# Fitting a nanobody to an acidic face of a DivIVA domain protein

How does a binder hold on to a surface where charged and oily groups sit side by side? This site, on a DivIVA domain-containing protein from Microbacterium, mixes helical aspartates with valines, a leucine and a few basic residues. Covering its nonpolar groups releases water, but any charge buried along with them needs a partner.

Target sequence: MRSGDIRLKQFGEGPTGLFRFFSERFQADEVDEFLEQCARSLEAGERGFANAPLRGDDIVVKQFRYTRVGRGYDPDEVDDYLDEIVVALREYEMPTEAAEA

Starting nanobody (VHH), 125 residues: EVQLQASGGGFVQPGGSLRLSCAASGYISSIYLLGWFRQAPGKEREFVSAINLYDGDRTYYADSVKGRFTISRDNSKNTVYLQMNSLRAEDTATYYCAPATRKRLRGNSEDDYYWGQGTQVTVSS

The two are predicted to dock like this:
């Protein structure tokens, strides 16, 4: 996965109809702002820069505000996608090929 | 795959202390971020604390445990610890350790991770 893929990602807005009132979803603006930080972090890794704003761990532990009104994203879709970003970003954070015996 | 086993639970009075251990069956360095989780009866499993095993032991805590719990690693052993101080009744739960992911932090059990039996912590007079 590449930083450009993150900027093109679109999520479903979760359950529709009556279930929307009874479901809590991640606040979309907060997720969008955070995904831009994810994209910049992955881009820094892709270009060999040392100034990534986020590490993989920051993505894992990030907490989003929930909403029942306005734009919200399905938490499972967001978490699945963020876990993919974590894997990609960690490849730039791990020691390249440990000295193997 | 690495198997993790939590241990060190027990009965303790409010204000007391316990130290939990998480031992790996393989190389613990295959785990990037190791997390502690807990599940109280009738509640969803929740995140407690995590430690990065590659990056100088960076640590993370749920707000409910900050200042009371300390996660650490024994560099010479394949073990991670959770020191729990100033224990409260609401800390009563079964405690588990696992590689941390977004889905696990939200208590979602859709992945195939085997959590094992965990270790019981009971805080009561």
């Amino acid at each position: 996965m590449r930083s450009g893929d993150i900027r093109l990602k679109q999520f479903g807005e979760g359950p529709t109809g009556l279930f929307r009132f009874f479901s809590e979803r991640f606040q979309a603006d907060e997720v969008d702002e955070f995904l831009e930080q994810c994209a910049r972090s992955l881009e820094a890794g892709e270009r060999g820069f040392a100034n990534a704003p986020l590490r993989g761990d920051d993505i894992v532990v990030k907490q989003f505000r929930y909403t029942r009104v306005g734009r919200g994203y399905d938490p499972d879709e967001v978490d699945d996608y963020l876990d993919e970003i974590v894997v990609a970003l960690r490849e730039y954070e791990m020691p390249t090929e440990a000295a193997e015996a | 795959e690495v198997q993790l086993q939590a241990s060190g639970g027990g009965f303790v009075q409010p204000g007391g202390s316990l130290r939990l251990s998480c031992a790996a069956s393989g190389y613990i360095s295959s785990i990037y971020l190791l997390g502690w989780f807990r599940q109280a009866p009738g509640k969803e499993r929740e995140f407690v604390s995590a430690i990065n095993l590659y990056d100088g032991d960076r640590t993370y805590y749920a707000d409910s445990v900050k200042g009371r719990f300390t996660i650490s690693r024994d560099n010479s052993k394949n073990t991670v610890y959770l020191q729990m101080n100033s224990l409260r009744a609401e800390d009563t739960a079964t405690y588990y350790c696992a590689p941390a992911t977004r889905k696990r932090l939200r208590g979602n059990s859709e992945d195939d991770y085997y959590w094992g039996q965990g270790t019981q912590v009971t805080v009561s007079s």

Numbering runs sequentially along each chain and follows no antibody scheme. All structures and statements about binding here come from computation, not experiment.

At the start, the binder's CDR1 lies against target Asp57, Val60 and Arg90, its CDR2 near target Arg55, and its CDR3 along target Asp76, Asp79, Asp80 and Asp83. Each step makes replacements in the running best, initially this starting design, and is compared with it. Replaced residues always belong to the binder.

## Step 1

What happens when Asp55Leu removes a charge from CDR2?

Prediction: The replacement is predicted to stabilize the complex and enters the running best. Asp55 formed a salt bridge with target Arg55. Leucine instead rests on target Pro95, while binder Asp57 takes over the bridge. The design thus seems to gain a nonpolar contact without leaving the arginine unpaired.

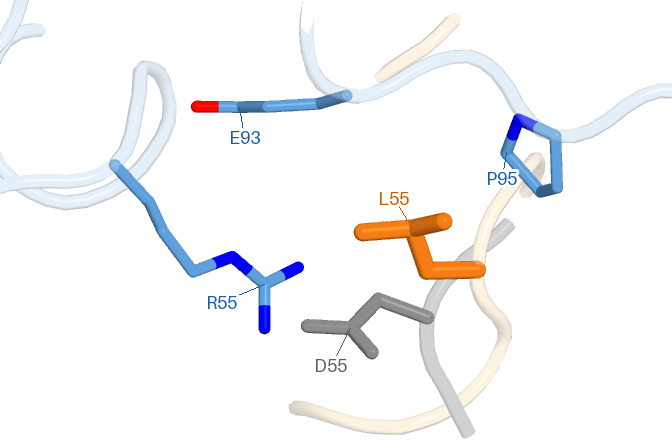
Asp55Leu near target Arg55, Glu93 and Pro95, with the old side chain gray, the new one orange and target residues blue. Dashes in these pictures mark polar contacts in a single prediction; the text counts only contacts that most of the models share.

## Step 2

How does Arg58Ser+Arg106Leu fare?

Prediction: The pair is predicted to destabilize the complex greatly and is dropped. In CDR2, Arg58 lay against target Arg55 and paired with target Asp58. In CDR3, Arg106 bridged target Asp76 and Asp79 and touched Phe26 and Pro75. Neither new residue can form salt bridges, but the variant has no reliable binding geometry, and the blame cannot be divided.

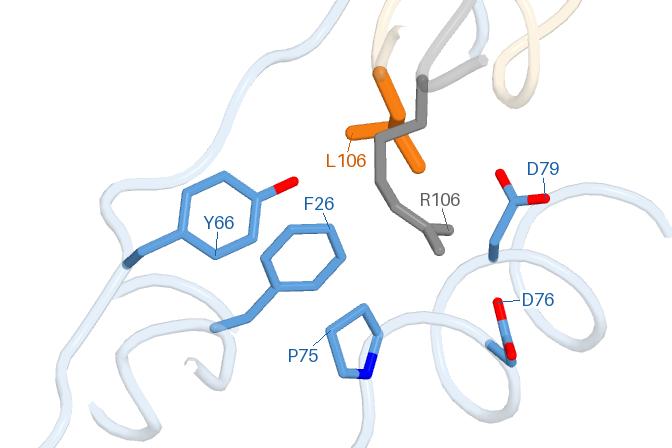
Arg106Leu with target Phe26, Tyr66, Pro75, Asp76 and Asp79.

## Step 3

What does an aromatic ring do in CDR3, as Leu105Tyr?

Prediction: Tyrosine is predicted to destabilize the complex, so leucine stays. Both cover target Val60 and Val61. Tyrosine adds hydrogen bonds to target Gln63 and the Val61 backbone, and binder Phe47 also reaches that valine. These extra contacts do not explain the loss.

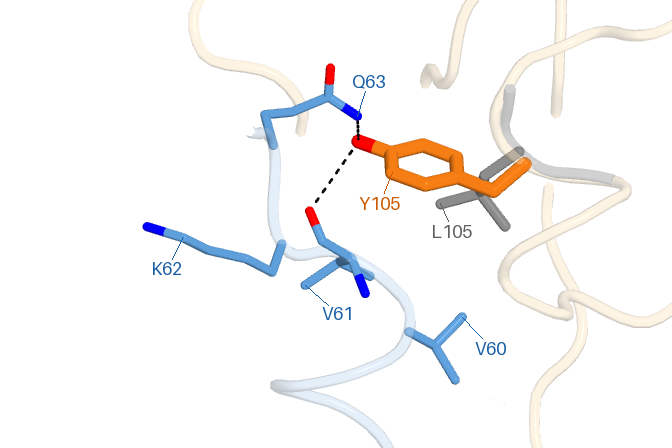
Leu105Tyr with target Val60, Val61, Lys62 and Gln63.

## Step 4

What follows from reversing a CDR2 charge with Asp57Arg?

Prediction: The reversal is predicted to destabilize the complex and is discarded. Binder Asp57 paired with target Arg55, whereas arginine finds no lasting partner, probably because like charges repel. Binder Tyr60 also loses its hydrogen bond to the target's own Asp57.

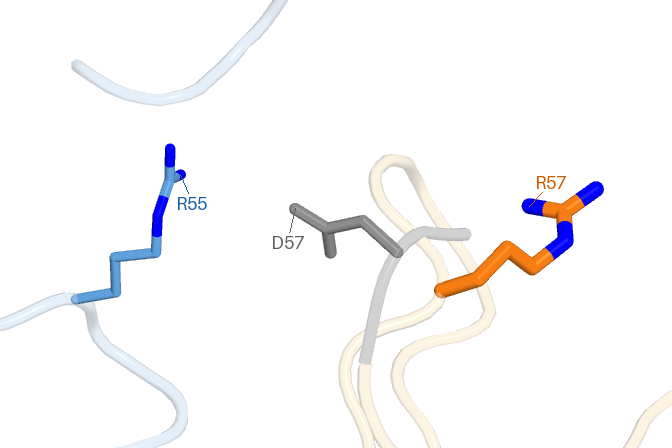
Asp57Arg with target Arg55.

## Step 5

What is the effect of Leu33Ala+Arg102Leu?

Prediction: A large destabilization of the complex is predicted, and neither replacement is kept. Leu33 in CDR1 covered target Asp57 and Val60. Arg102 in CDR3 paired with target Asp79, lay against Leu82, and hydrogen-bonded to the Val60 and Lys62 backbone. Alanine is shorter and leucine has no polar tip, so either could matter, but the variant cannot be placed with confidence.

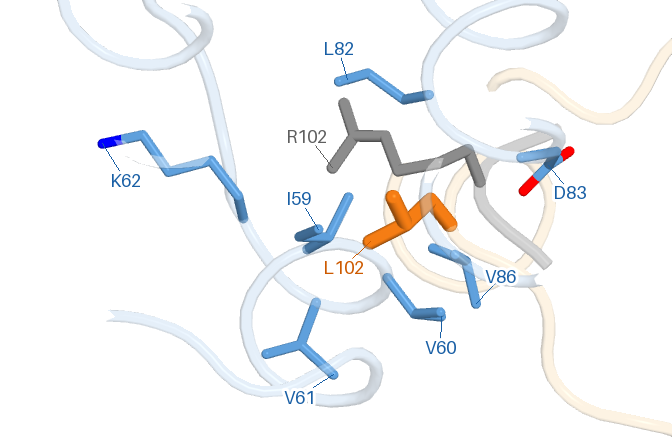
Arg102Leu, laid onto the earlier design's pose, near target Val60, Lys62, Leu82 and Asp83.

## Step 6

Does Lys103His+Arg106Ser suit CDR3?

Prediction: Together these are predicted to destabilize the complex severely, and the running best stands. Lys103 paired with target Asp80, and Arg106 with target Asp76 and Asp79. No dependable arrangement emerges for the variant. Mostly neutral histidine and short serine plausibly leave those acids without partners.

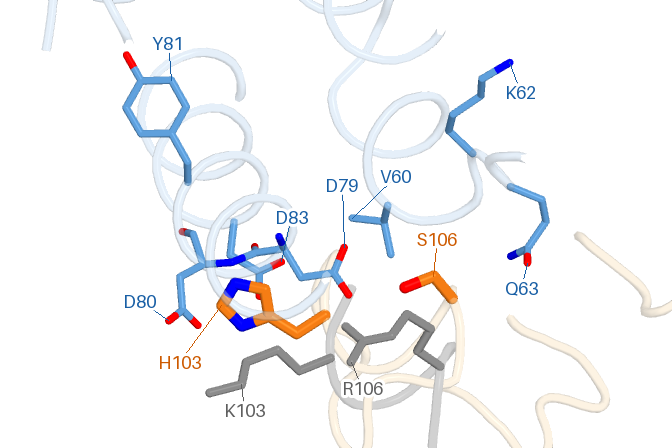
Lys103His+Arg106Ser, laid onto the earlier design's pose, near target Lys62, Asp79, Asp80 and Asp83.

## Step 7

What about Lys103Val on its own?

Prediction: Valine is predicted to destabilize the complex and is rejected. It only grazes target Asp80 and Asp83, and lysine's salt bridge to Asp80 is gone. A short hydrocarbon apparently offers these acids little.

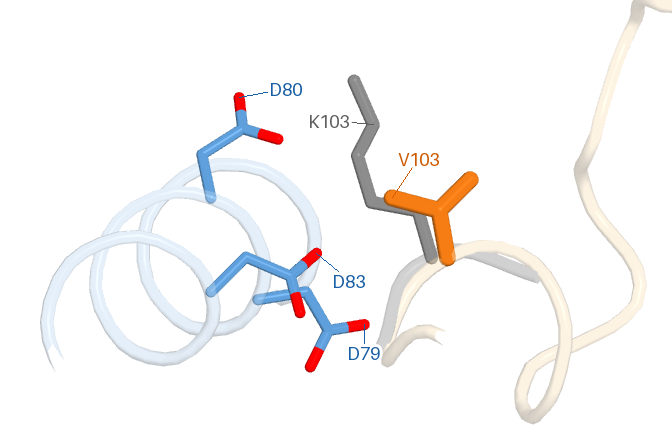
Lys103Val with target Asp79, Asp80 and Asp83.

## Step 8

How does a larger side chain, Lys103Tyr, compare?

Prediction: This replacement is predicted to destabilize the complex sharply, so lysine remains. The binder docks differently, with tyrosine on target Asp83 and Val87 and no bridge to Asp80. Taken with valine, this suggests that the position needs charge more than bulk.

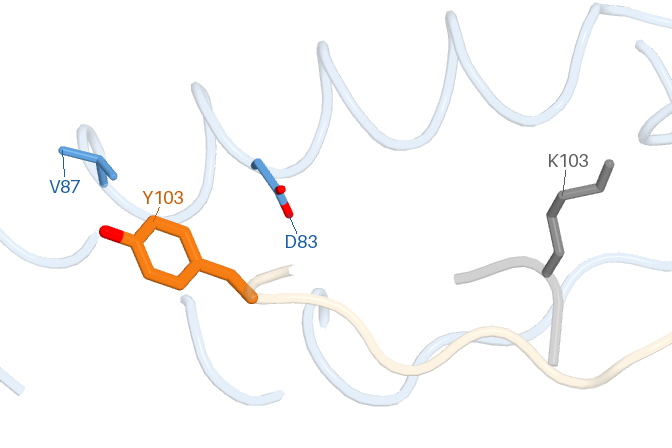
Lys103Tyr with target Asp83 and Val87, the old binder laid onto the new pose.

## Step 9

Can tyrosine take arginine's place, as Arg102Tyr?

Prediction: Tyrosine is predicted to destabilize the complex greatly and is set aside. The model finds no trustworthy placement for the binder. Arginine engaged both target Asp79 and the nearby backbone, and a bulky ring with one hydroxyl may be unable to reproduce that pattern.

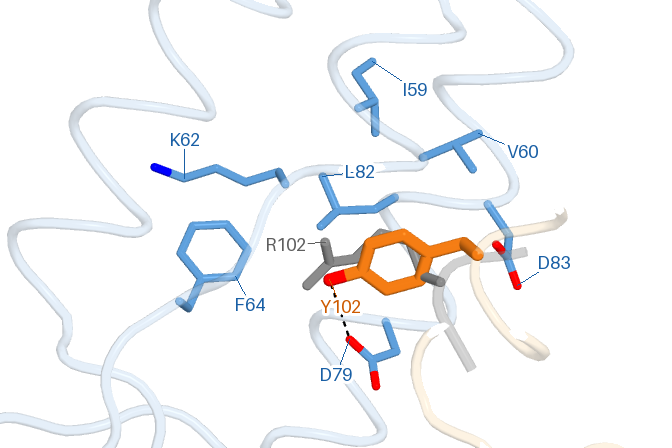
Arg102Tyr with target Val60, Lys62, Phe64, Asp79, Leu82 and Asp83.

## Step 10

What does Leu33Phe+Thr101Ser do?

Prediction: The combination is predicted to destabilize the complex and goes no further. Phenylalanine keeps leucine's contacts and adds target Val61, while serine, like threonine, hardly meets the target. However, binder Asp57 loses its bridge to target Arg55, and binder Tyr60 its hydrogen bond to target Asp57. The ring may displace its neighbours, though its effect is not isolated.

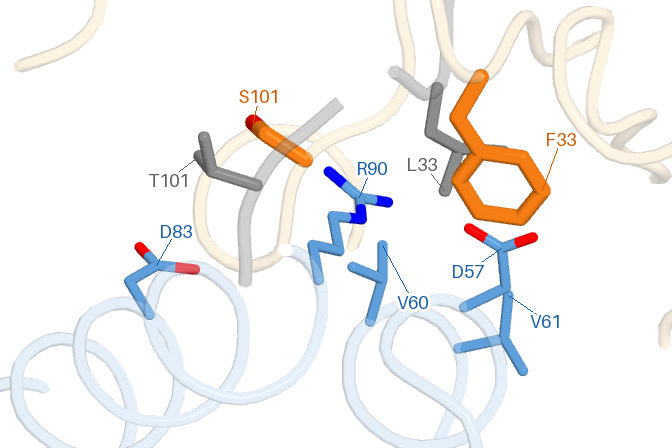
Leu33Phe+Thr101Ser with target Asp57, Val60, Val61, Asp83 and Arg90.

## Step 11

How do the more polar residues of Tyr32Gln+Leu55Glu perform?

Prediction: They are predicted to destabilize the complex, leaving the running best unchanged. Tyr32 lay on target Arg90 and Met94; glutamine hydrogen-bonds to Arg90 but leaves Met94. Glutamate trades leucine's contact with target Pro95 for a bridge to target Arg55, while binder Asp57 and Arg58 lose their bridges. The new polar links seem not to repay these losses.

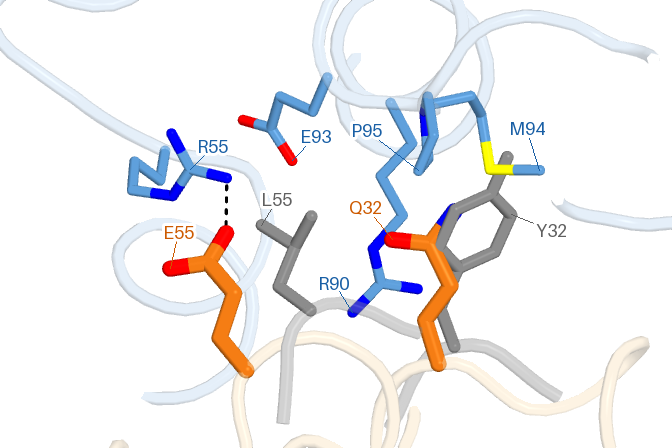
Tyr32Gln+Leu55Glu with target Arg55, Arg90, Glu93, Met94 and Pro95.

## Step 12

What comes of Arg58Lys, which keeps the charge?

Prediction: Lysine is predicted to destabilize the complex and is not retained. It remains near the positive charge of target Arg55 but loses arginine's packing there and the bridge to target Asp58. Arginine's flat, far-reaching guanidinium group may be what makes this spot tolerable for a cation.

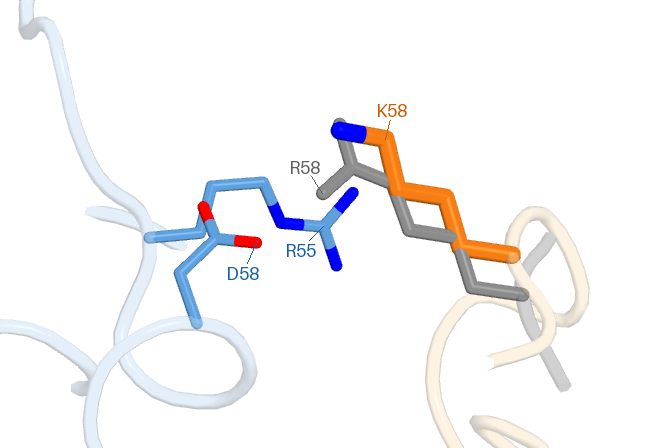
Arg58Lys with target Arg55 and Asp58.

## Step 13

What happens when Leu33Gly removes a CDR1 side chain?

Prediction: A major destabilization of the complex is predicted, so Leu33 stays. The variant has no credible docked structure. Glycine cannot cover target Asp57 and Val60 as leucine did, and it may also loosen the loop.

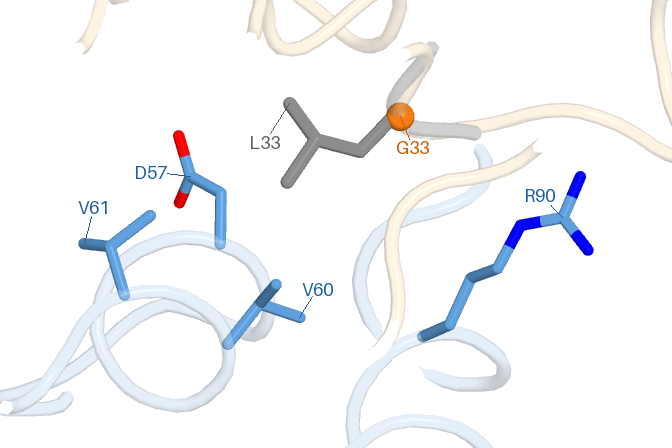
Leu33Gly with target Asp57, Val60, Val61 and Arg90.

## Step 14

How do two conservative replacements, Leu55Ile+Arg106Lys, fare?

Prediction: The pair is predicted to destabilize the complex markedly and is dropped. Isoleucine leaves target Pro95 and only brushes target Arg55 and Glu93. Lysine preserves the bridges to target Asp76 and Asp79 but loses Phe26 and Pro75. Shape seems to count beyond charge and oiliness, at one position or both.

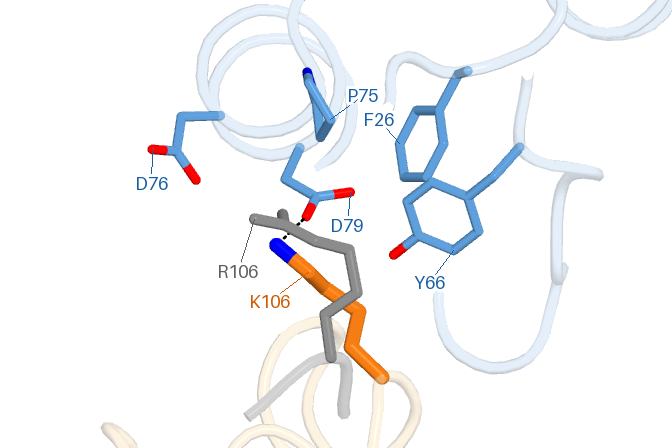
Arg106Lys with target Phe26, Tyr66, Pro75, Asp76 and Asp79.

## Step 15

What if Arg58Leu removes the positive charge beside target Arg55?

Prediction: Leucine is predicted to destabilize the complex, and arginine is kept. Packing on target Arg55 survives, but the bridge to target Asp58 goes, as does binder Asp57's bridge to target Arg55. Relief from repulsion apparently does not make up for them.

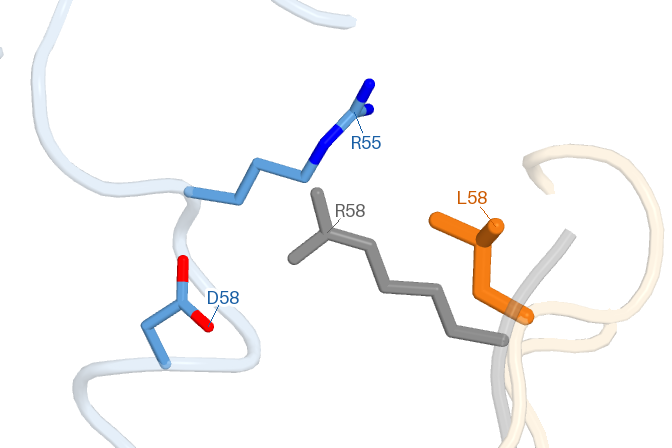
Arg58Leu with target Arg55 and Asp58.

## Step 16

What does Arg106Gln+Asn108Ala do in CDR3?

Prediction: These replacements are predicted to destabilize the complex and are discarded. Glutamine gives up both salt bridges and only skims target residues such as Phe26, Tyr66 and Asp79. Alanine loses asparagine's hydrogen bond to target Asp76. Leaving that acid without either partner is a likely cost.

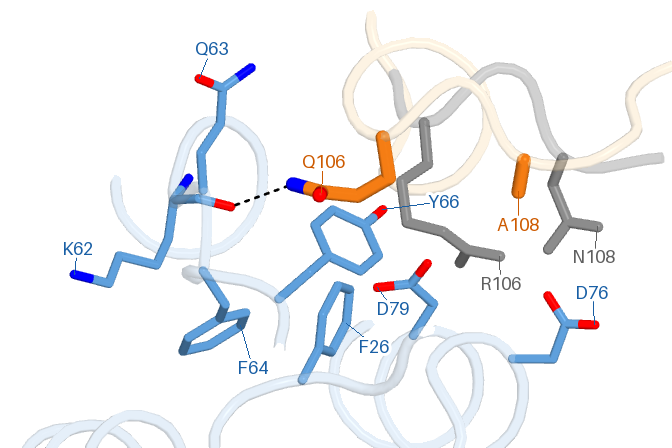
Arg106Gln+Asn108Ala with target Phe26, Lys62, Tyr66, Asp76 and Asp79.

## Step 17

How does Arg102His+Glu110Lys change the picture?

Prediction: The pair is predicted to stabilize the complex, and both join the running best. Histidine trades arginine's bridge to target Asp79 for a hydrogen bond, still bonds to the target Lys62 backbone, and packs among target Val60, Phe64 and Leu82. Glu110 had no stable contact, whereas lysine pairs with target Asp76. Binder Lys103 also gains a backbone hydrogen bond to target Asp83. A compact polar ring and an added cation both look suitable here, but neither can be credited alone.

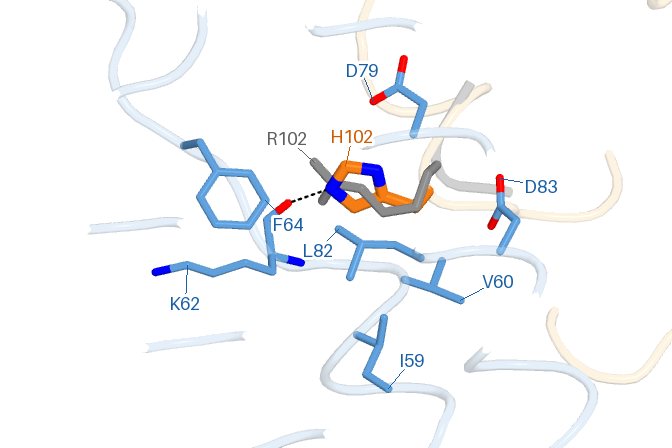
Arg102His with target Val60, Lys62, Phe64, Asp79, Leu82 and Asp83.

## Step 18

What follows from adding an acid to CDR3 with Ala100Glu?

Prediction: Glutamate is predicted to destabilize the complex strongly and is rejected. Alanine made only glancing contact with target Val60. Glutamate presses on it and pairs with target Arg90, but also approaches the negative target Asp57. Binder Tyr54, Leu55 and His102 lose contacts with target Pro95, Met94 and Val60, respectively. Repulsion and crowding probably outweigh the new bridge.

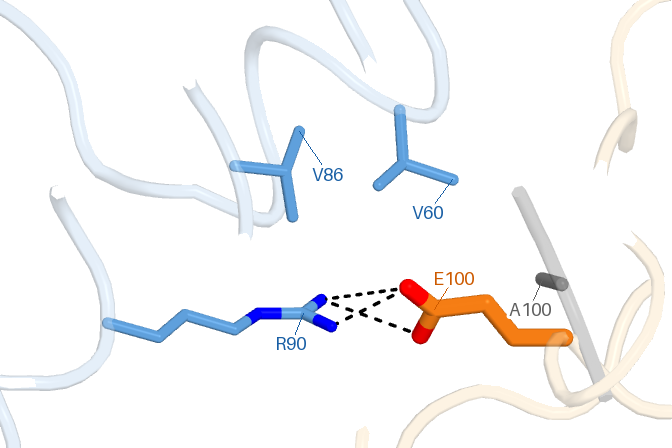
Ala100Glu with target Val60, Val86 and Arg90.

## Step 19

What happens when Leu55Asp+His102Arg restores two starting residues?

Prediction: A large destabilization of the complex is predicted, so the running best stands. Aspartate takes target Arg55 from binder Asp57 and abandons leucine's contacts with target Glu93, Met94 and Pro95. Arginine regains the bridge to target Asp79 and adds backbone hydrogen bonds. The loss at position 55 agrees with step 1, but arginine's share is unknown.

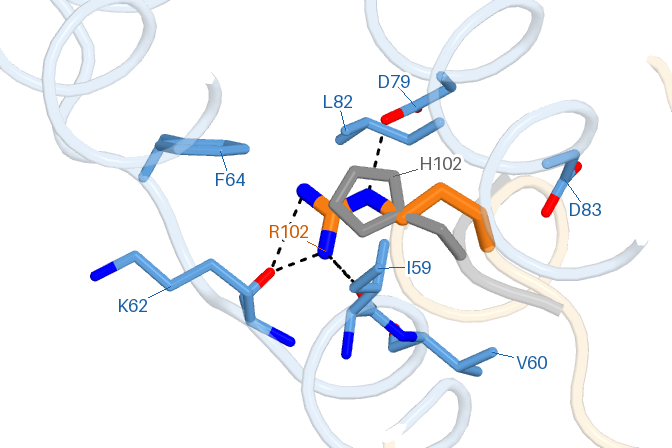
His102Arg with target Ile59, Val60, Lys62, Phe64, Asp79, Leu82 and Asp83.

## What the predictions favor

The overall best design comes from step 17 and carries Asp55Leu+Arg102His+Glu110Lys. It is predicted to form a far more stable complex than the start, with moderate confidence in the modelled interface.

Final sequence: EVQLQASGGGFVQPGGSLRLSCAASGYISSIYLLGWFRQAPGKEREFVSAINLYLGDRTYYADSVKGRFTISRDNSKNTVYLQMNSLRAEDTATYYCAPATHKRLRGNSKDDYYWGQGTQVTVSS

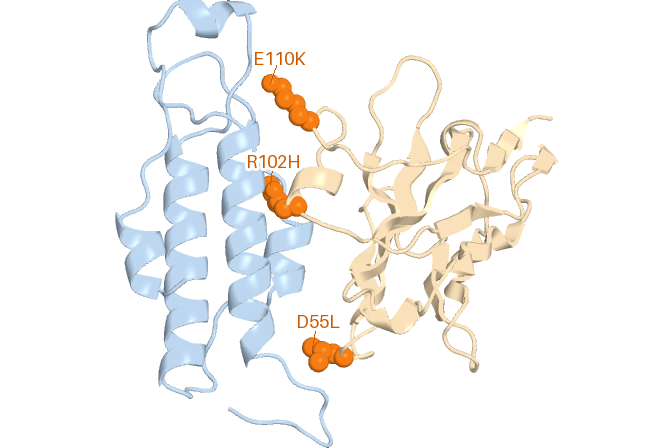
The final complex, with the target pale blue, the binder pale orange and side chains that differ from the start as orange spheres.

The predictions favor a CDR3 that meets the target's acids with cations: Lys103 for target Asp80, Arg106 for target Asp76 and Asp79, and Lys110 for target Asp76. Binder position 102 appears to need a nitrogen donor that reaches target Asp79 and the Lys62 backbone. Histidine and arginine both do, though histidine's advantage is never isolated.

They also favor leucines on the nonpolar patches: binder Leu33 on target Val60, Leu105 on target Val60 and Val61, and Leu55 on target Met94 and Pro95. Beside target Arg55, the preferred binder residues are an acid at 57 and arginine at 58, although that arginine's bridge to target Asp58 is absent from the final model.

The models argue against stripping the side chain from binder position 33, removing the charge at 103, placing tyrosine at 102 or 105, and putting an acid at 55 or 100. On this surface, an added salt bridge or hydrogen bond is no guarantee of better predicted binding, especially when it costs existing packing.